Designing a Nanobody Against the CRISPR-Associated Protein Cas5

The target is the CRISPR-associated protein Cas5, possibly a single domain of it.

Target sequence: MVPLTLFLKVQLRPTGIIALRALPQSKMRTALRYVPPTTLIGAISYPLLHISDDRGETIYEKKTFKSKAESVIGLFKWVTIKTEGRPKLYGSLLKINTIYRGKVQSAVTSFPFAVFYGESTNSLTAAYFVDEDALSESTYSAKDLERAAWGITRLGSRESIVSVEDVKMGKAVFREANKVRTAYAFPFKGVNVHGKGTLQAVVDWRLGIGDYSNAKRMVMFYPEETVEVEGGLSIVELDGEVVILAP

Starting nanobody, numbered sequentially along the chain: QVQLVESGGGLVQAGGSLRLSCAASGRSISSYAVAWFRQAPGKEREFVAAVGSNGKTNYADSVKGRFTISRDNAKNTVFLQMNSLKPEDTAVYYCAAARGAPRVRNPDEWDYWGQGTQVTVSS

Folding the sequences together gives this model.
């Protein structure tokens, strides 16, 4: 008997620059090149928590929303992303011209590093794997998750606008394997990887994200091409694609 | 801020029925999950039933088939129809509300609580 897992596959297109940090509200100076799992969870959490269009009902209380984001985190076993195209890390200096007493003055300032997803060939595919027992124990249905995925508008900061091009929900085959090929990001632990990619330290949201300064981290490998991965792997098969789950 | 007021409790014979109401004020309940919990003397508060904003319902095994939770968003009210009542259903019944994906059986995941209404089922 082949075990199955419920998934959401979301096709996203960035509309411009996506600014990523280790945590969404962080003042940390390190920019992320690739979308971390916490950003993906945050992206679906907002539409899921705001079902009504009523403006008064969408007012967010800071404490209440943070607590409810943690309950949404528990609905997912794993979340990852396939990045197509070549994200770049930017630091930029802006020359700002102002007028003071009828005279033009110049100043130089810097922006935080940001990842740029431009061009027609760049796309992002998010994969959300649902804990069906947690979902059953909650007041949400699978249909609510599908609606929330269609409601994604941001990855990270409010200026990091994306559009949803497609949402697919279904059941995917779970199995163990020793060698697979994948373009989805995966935990870089106990594996040998053959192919191009980038290592990125990210928050391991499964261990709790409470106080950002105390959040546990993991290293993820972000493929820049389809790579071969060897090790003791738990995987999910998604329409001829493979996603490696965290151990 | 949501405020919840329960009503409809009272004394009833075993096998009888009661309908509890949870009236919400301050904000529309339409985006909230709402649950009923109960607490008998000397016992911990236990989950009874919940209804999500989408209408999905969850029931404790001990009440399934006897109790029905429903919501009327136009009246900003949630109801618990309790049929075939037993003496072990005797408790103070509390209404609770939360946004998000509360694990329904965990009282700590519910943000707003009513003051409760007494239900007493005599044998």
């Amino acid at each position: 008997m082949v075990p199955l897992t419920l998934f959401l596959k979301v096709q996203l297109r960035p509309t411009g620059i996506i600014a990523l940090r280790a945590l969404p509200q962080s003042k940390m100076r390190t920019a992320l090149r690739y979308v971390p799992p916490t950003t993906l969870i945050g992206a679906i959490s907002y539409p899921l928590l705001h079902i009504s269009d009523d403006r008064g009902e969408t007012i967010y209380e800071k404490k209440t929303f943070k607590s409810k984001a943690e309950s949404v985190i528990g609905l997912f076993k794993w979340v990852t992303i396939k990045t197509e195209g070549r994200p770049k890390l930017y630091g930029s200096l802006l020359k700002i011209n102002t007028i003071y007493r009828g005279k033009v003055q110049s100043a130089v300032t810097s922006f935080p590093f940001a990842v740029f997803y431009g061009e027609s060939t760049n796309s992002l595919t998010a994969a959300y794997f649902v804990d069906e027992d947690a979902l059953s124990e909650s007041t949400y249905s699978a249909k609510d998750l599908e609606r929330a995925a269609w409601g994604i508008t941001r990855l990270g900061s409010r200026e990091s606008i994306v559009s949803v091009e497609d949402v697919k929900m279904g059941k995917a085959v779970f199995r163990e394997a020793n060698k697979v090929r994948t373009a989805y990001a995966f935990p870089f632990k106990g594996v040998n990887v053959h192919g191009k990619g980038t290592l990125q330290a990210v928050v391991d949201w499964r261990l709790g994200i409470g106080d950002y300064s105390n959040a546990k981290r993991m290293v993820m490998f972000y493929p820049e091409e389809t790579v071969e991965v060897e090790g003791g792997l738990s995987i999910v098969e998604l329409d001829g694609e493979v996603v490696i789950l965290a151990p | 801020q949501v405020q919840l007021v329960e009503s409809g409790g009272g004394l009833v014979q075993a096998g009888g029925s009661l309908r509890l109401s949870c009236a919400a004020s301050g904000r529309s309940i339409s985006s909230y999950a709402v649950a009923w919990f109960r607490q008998a003397p000397g016992k911990e508060r236990e989950f009874v039933a919940a209804v999500g904003s989408n209408g999905k319902t969850n029931y404790a095994d001990s009440v399934k088939g006897r109790f029905t939770i429903s919501r009327d968003n136009a009246k900003n009210t949630v109801f618990l129809q309790m049929n075939s009542l037993k003496p072990e259903d005797t408790a103070v019944y509390y209404c609770a509300a939360a946004r998000g994906a509360p694990r329904v059986r965990n009282p700590d995941e519910w943000d707003y609580w009513g003051q409760g209404t007494q239900v007493t089922v005599s044998s």

Every structure here, and every verdict that a change helps or hurts binding, is a computer prediction that no experiment has tested.

1. We begin with two replacements in the nanobody: threonine in place of Ser28, in the first binding loop (CDR1), and alanine in place of Gly52, in the second (CDR2). The pair ranks lower than the starting design, so the start remains the running best. Neither the old design nor the new one settles into a pose we can trust, so there are no contacts to explain the drop. Both replacements are small, and because they arrive together, neither can be singled out.

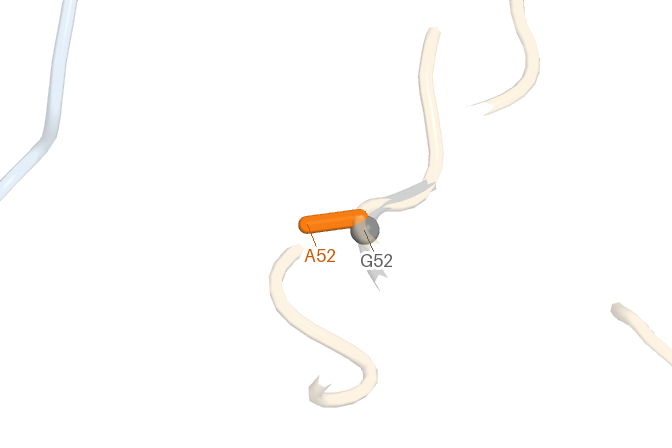
Alanine in place of Gly52, with the old side chain in gray and the new one in orange; no target residue, which would be blue, is close enough to be drawn. Dashes in these pictures mark polar contacts in a single prediction; the text follows the consensus of the predictions, so the two can differ.

2. This step makes one replacement, aspartate in place of Glu109, in the long third loop (CDR3). It ranks higher and becomes the running best. The starting design offers no reliable contacts for comparison. In the new model, Asp109 only just reaches the target's Ser71, which sits on a helix. The replacement keeps the negative charge and shortens the side chain by one carbon. That single light contact is too little to explain the gain.

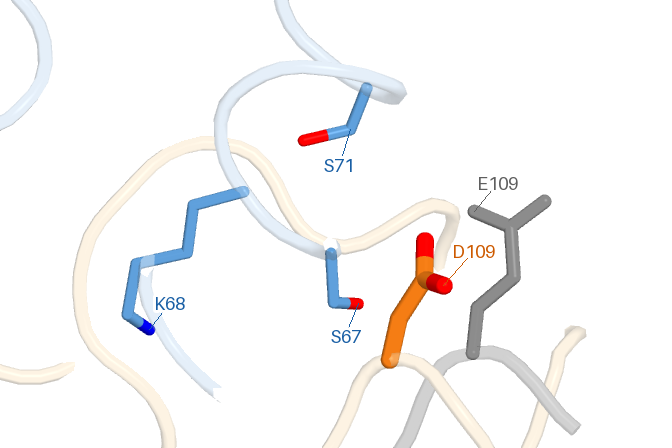
Aspartate in place of Glu109, with the target's Ser67, Lys68 and Ser71.

3. Still in the third loop, this step puts arginine in place of Val104. The replacement is predicted to be severely damaging, and the running best stands. In that running best, Val104 lies against the target's Glu137 and Ser138, and its backbone hydrogen-bonds with the backbone of Glu137. With arginine there, the model no longer gives a dependable pose. Charge alone would not foretell this, since arginine is positive and Glu137 is negative. The likelier problem is size: a long, charged side chain may not fit where a compact, nonpolar one sits.

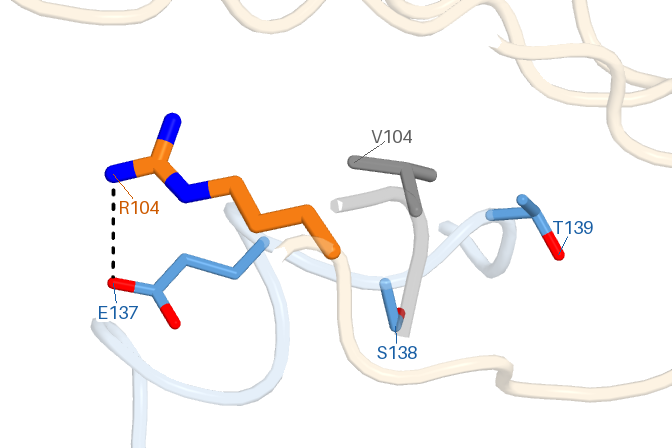
Arginine in place of Val104, with the target's Glu137, Ser138 and Thr139.

4. Two replacements come together here: proline in place of Gly52 in the second loop, and phenylalanine in place of Tyr112 near the end of the third. The modelled interface deteriorates badly, and the running best is unchanged. Beforehand, Gly52 makes only slight contact with the target's Thr139, and Tyr112 has no lasting contact at all. Afterwards there is no trustworthy pose. So little contact was at stake that its loss cannot account for so large a fall. Proline is much more rigid than glycine, which may disturb the second loop, but the pairing leaves that unproven.

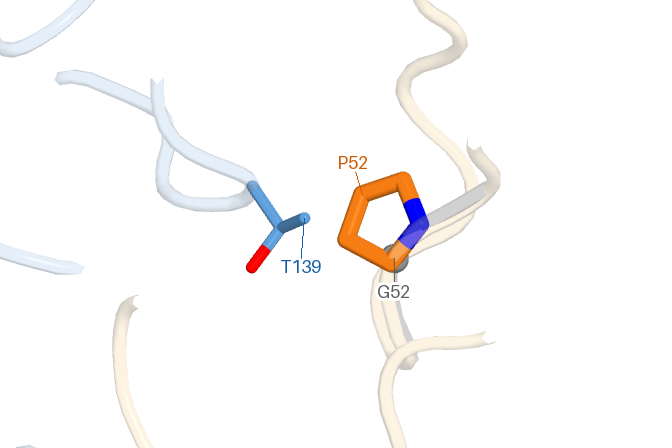
Proline in place of Gly52, laid onto the earlier design's pose, with the target's Thr139.

5. This step places phenylalanine where Arg103 was and arginine where Asn106 was, both in the third loop. The pair ranks far higher and becomes the running best. Arg103 had only grazed the target's Glu137; Phe103 now packs against it. Asn106 had no steady partner, whereas the side chain of Arg106 hydrogen-bonds to Ser67, both side chain and backbone, and to the side chain of Ser71. A long, polar arginine plausibly suits this serine-lined stretch of helix better than a short asparagine. Elsewhere, the nanobody's Lys56 now packs on Ser136, the backbone of Gly100 bonds to Lys68, and the backbone of Ala101 pairs with that of Thr139. In exchange, the backbone of Arg99 lets go of Lys68, and Ala101 no longer packs on Tyr140. The two replacements share the credit, since neither is tried alone.

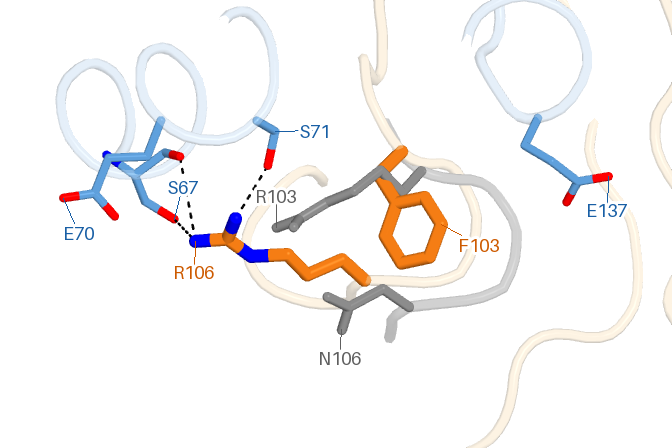
Phenylalanine in place of Arg103 and arginine in place of Asn106, with the target's Ser67, Glu70, Ser71 and Glu137.

6. Now serine takes the place of Pro102, and proline the place of Arg106. Together they are predicted to be severely damaging, so the running best holds. Pro102 had been nestled among the target's Leu49, Lys68, Ser71, Val72 and Tyr140, while Arg106 held its hydrogen bonds to Ser67 and Ser71. Neither new residue has a reliable pose. Serine is smaller and more polar than proline, and proline cannot replace arginine's polar side chain, so both changes probably cost something. How the damage divides between them is unknown.

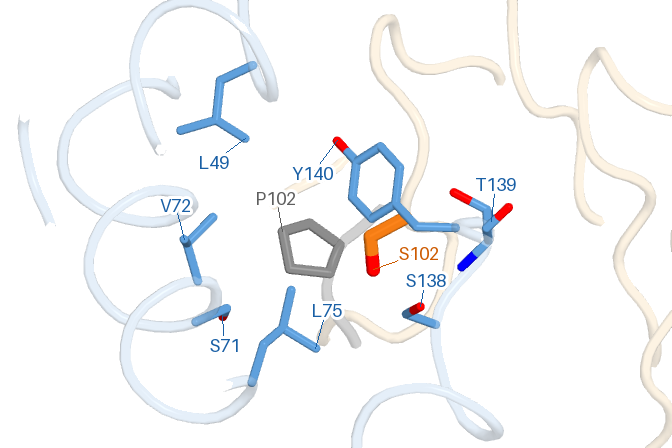
Serine in place of Pro102, laid onto the earlier design's pose, with the target's Leu49, Ser71, Val72, Leu75, Ser138, Thr139 and Tyr140.

7. This step combines glutamate in place of Lys56, in the second loop, with serine in place of Gly100, in the third. The result ranks far lower, and the running best carries on. The side chain of Lys56 had been hydrogen-bonding to the target's backbone at Leu135, Ser136, Ser138 and Tyr140, and packing on Ser136. Gly100 had been contributing a hydrogen bond from its own backbone to Lys68. The new model has no dependable pose. Swapping lysine's positive charge for a negative one probably forfeits that cluster of backbone bonds, though the serine may share the blame.

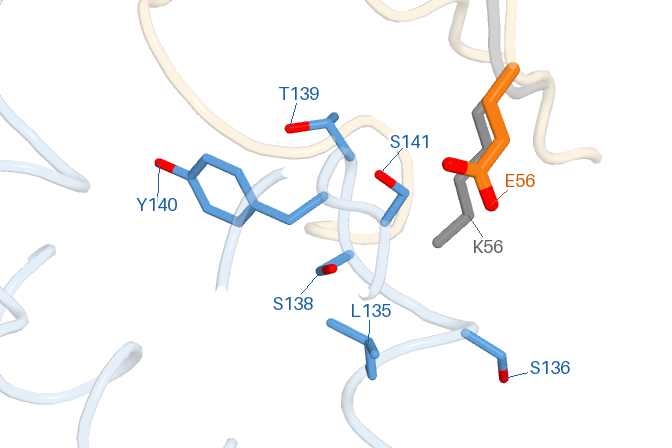
Glutamate in place of Lys56, laid onto the earlier design's pose, with the target's Leu135, Ser136, Ser138, Thr139, Tyr140 and Ser141.

8. Here glutamine replaces Gly100, and arginine replaces Tyr112. The pair is predicted to be advantageous and becomes the running best. The backbone bond from position 100 to Lys68 survives, and Gln100 adds a side chain that hydrogen-bonds to the target's Thr139 and packs on Thr139 and Tyr140. A polar side chain of this length plausibly suits that polar loop, where glycine had nothing to offer. Position 112 has no steady target contact before or after. Elsewhere, Arg105 now packs on Glu137, and Asp108 packs on Lys63 and forms a salt bridge with it. There are losses too: the side chains of Asn54 and Lys56 each give up a backbone bond, to Thr139 and Ser136 respectively, and Pro102 moves off Leu49. The contacts favor Gln100 as the contributor, but the ranking belongs to the pair.

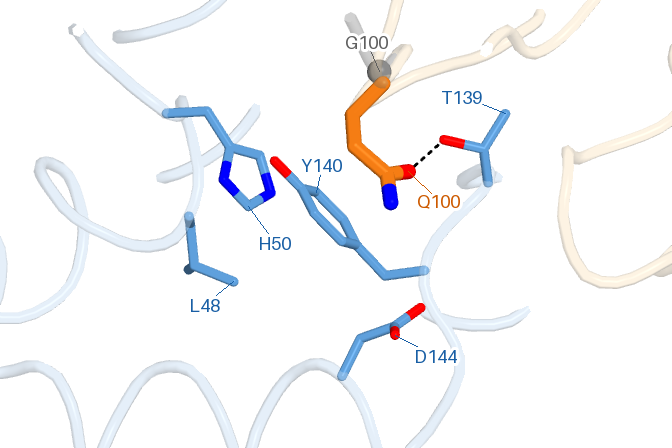
Glutamine in place of Gly100, with the target's Leu48, His50, Thr139, Tyr140 and Asp144.

9. A single replacement follows: lysine in place of Arg105, in the third loop. It is predicted to be tolerated, ranking about level, so the running best is kept. Arg105 both packs on the target's Glu137 and forms a salt bridge with it. Lys105 keeps the salt bridge and loses the packing. The shared positive charge is the likely reason so little changes.

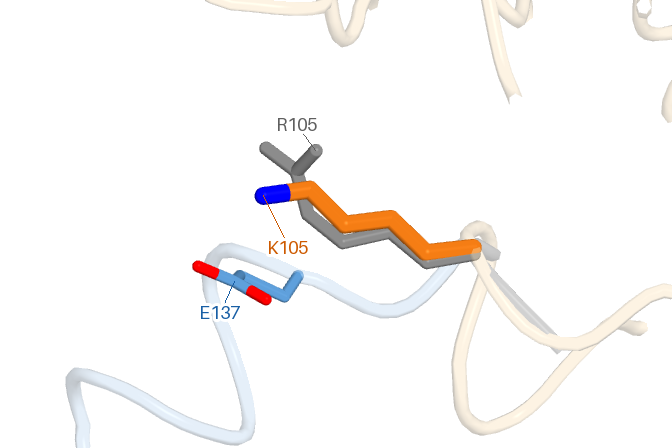
Lysine in place of Arg105, with the target's Glu137.

10. This step puts aspartate in place of Gln100. It ranks lower, and the running best stays. Gln100 had bonded to Thr139 and packed on Thr139 and Tyr140. Asp100 turns to other partners: its side chain hydrogen-bonds to His50, both side chain and backbone, and to Tyr60 and Tyr140, and it packs on Leu49, His50 and Tyr140. The backbone bond to Lys68 remains. Further off, the nanobody's Arg27 packs on Arg55, and Arg99 bonds to the backbone of Ser52 and packs on Ile59. Against this, Asp108 loses Lys63 altogether, and Asp109 loses its bond to the backbone of Lys68. On paper the new contacts look generous, so a simple tally does not explain the decline.

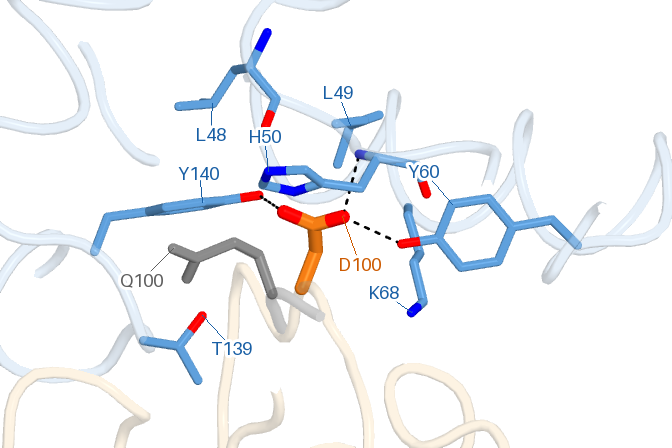
Aspartate in place of Gln100, with the target's Leu48, Leu49, His50, Tyr60, Lys68, Thr139 and Tyr140.

11. Tryptophan goes in for Ser31 in the first loop, and histidine for Arg99 in the third. The modelled interface deteriorates sharply, and the running best is untouched. Ser31 had no steady contact with the target, while Arg99 packed on His50. With both replacements, the pose is no longer reliable. Tryptophan is far bulkier than serine and may crowd its surroundings, but losing Arg99 could matter as much.

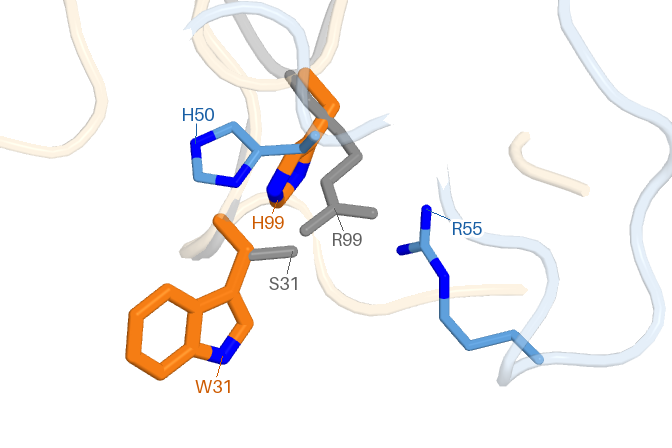
Histidine in place of Arg99 and tryptophan in place of Ser31, laid onto the earlier design's pose, with the target's His50 and Arg55.

12. Two third-loop replacements are paired here: glutamate for Ala98 and leucine for Phe103. The pair is expected to hurt, and the running best remains. Ala98 had only skimmed the target's Lys68; Glu98 forms a salt bridge with it and also packs on Tyr60. Leu103 keeps only slight contact with Ser71 and Glu137, where Phe103 had packed on Glu137. Meanwhile Asp108 loses its contacts with Lys63, and Asp109 its bond to the backbone of Lys68. Opposite charges make the new salt bridge unsurprising, yet it evidently does not rescue the ranking, and the contacts do not show which change is responsible.

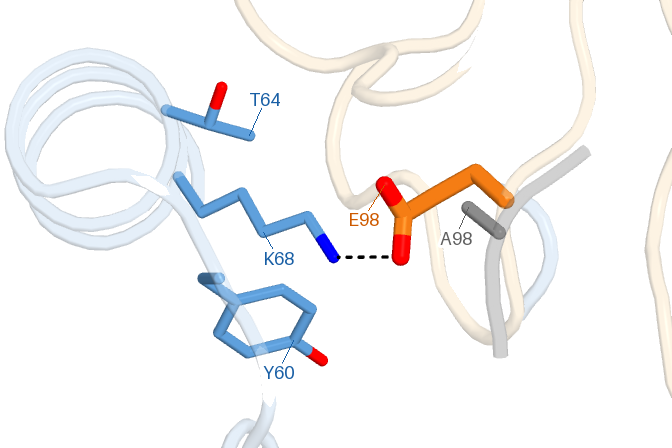
Glutamate in place of Ala98, with the target's Tyr60, Thr64 and Lys68.

13. Back at position 105, histidine takes the place of arginine. The ranking barely moves, and the running best is retained. The packing on Glu137 and the salt bridge both go, and a hydrogen bond to the same glutamate takes over. Perhaps any side chain able to make a polar contact with Glu137 is enough here.

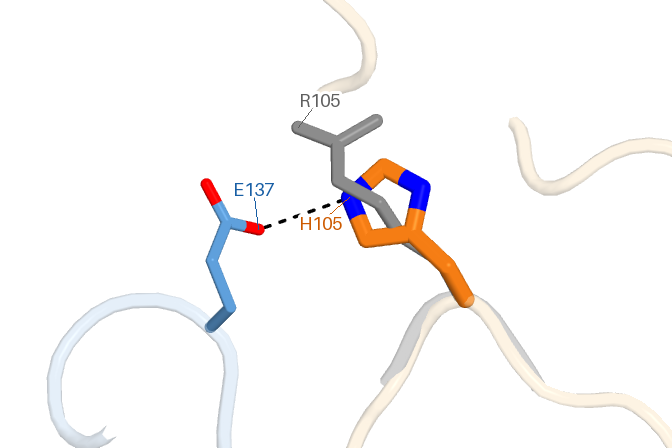
Histidine in place of Arg105, with the target's Glu137.

14. This step combines asparagine in place of Phe103 with glutamate in place of Asp109. The pair ranks about the same, so the running best is not displaced. Asn103 only brushes Ser71 and Glu137. Glu109 keeps the hydrogen bonds to Ser67 and Ser71 and packs on Ser67 and Lys68, but gives up the bond to the backbone of Lys68. Asp111 gains a bond to Thr64, while Gln100 loses its bond to Thr139 and Asp108 its contacts with Lys63. Glutamate's matching negative charge may explain why position 109 adapts so well.

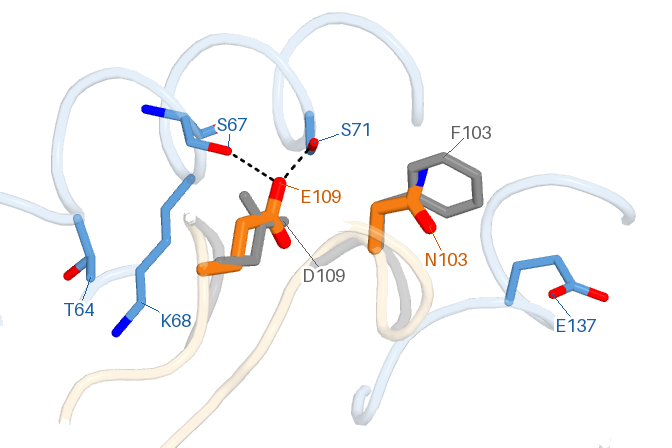
Glutamate in place of Asp109 and asparagine in place of Phe103, with the target's Thr64, Ser67, Lys68, Ser71 and Glu137.

The overall best is therefore the design from step 8. It carries Gln100, Phe103, Arg106, Asp109 and Arg112, and is predicted to rank far above the start.

Final nanobody: QVQLVESGGGLVQAGGSLRLSCAASGRSISSYAVAWFRQAPGKEREFVAAVGSNGKTNYADSVKGRFTISRDNAKNTVFLQMNSLKPEDTAVYYCAAARQAPFVRRPDDWDRWGQGTQVTVSS

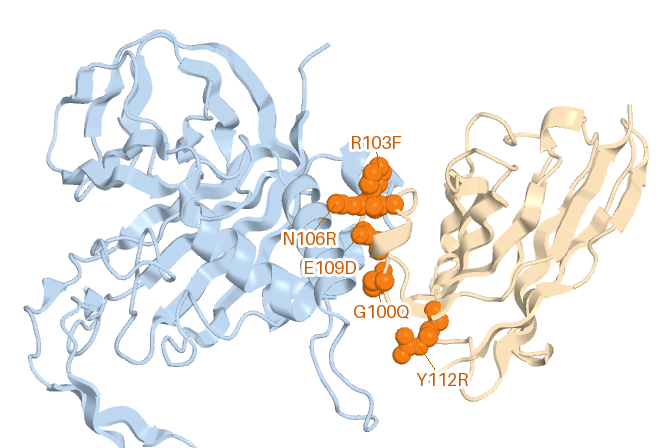
The whole final complex, target in pale blue and binder in pale orange, with the side chains that differ from the start as orange spheres.

What, then, does this target want from a binder? The predictions favor a third loop that does most of the work, lying between the helix around Lys63 to Val72 and the stretch from Leu135 to Tyr140, with the second loop supporting it through Lys56. At position 56, they favor a long, positive side chain that can reach the target's backbone, and they warn against an acid, though that warning comes from a paired change. At 100, glutamine looks better than aspartate, even though aspartate finds plenty of partners. At 102, compact and nonpolar proline seems worth keeping, and at 104 valine clearly outranks arginine. Position 105 accepts arginine, lysine or histidine facing Glu137. At 106, a long arginine near Ser67, Glu70 and Ser71 looks valuable, again on paired evidence. Acids at 108 and 109 suit the lysines at 63 and 68; at 109, aspartate is the safer choice, with glutamate tolerated in one pairing. Position 103 is less clear: phenylalanine arrives with a large gain, yet asparagine holds level in a pair. Finally, the predictions advise caution with Gly52, Ser31 and Arg99, since every design that changes them ranks lower, though always alongside another replacement.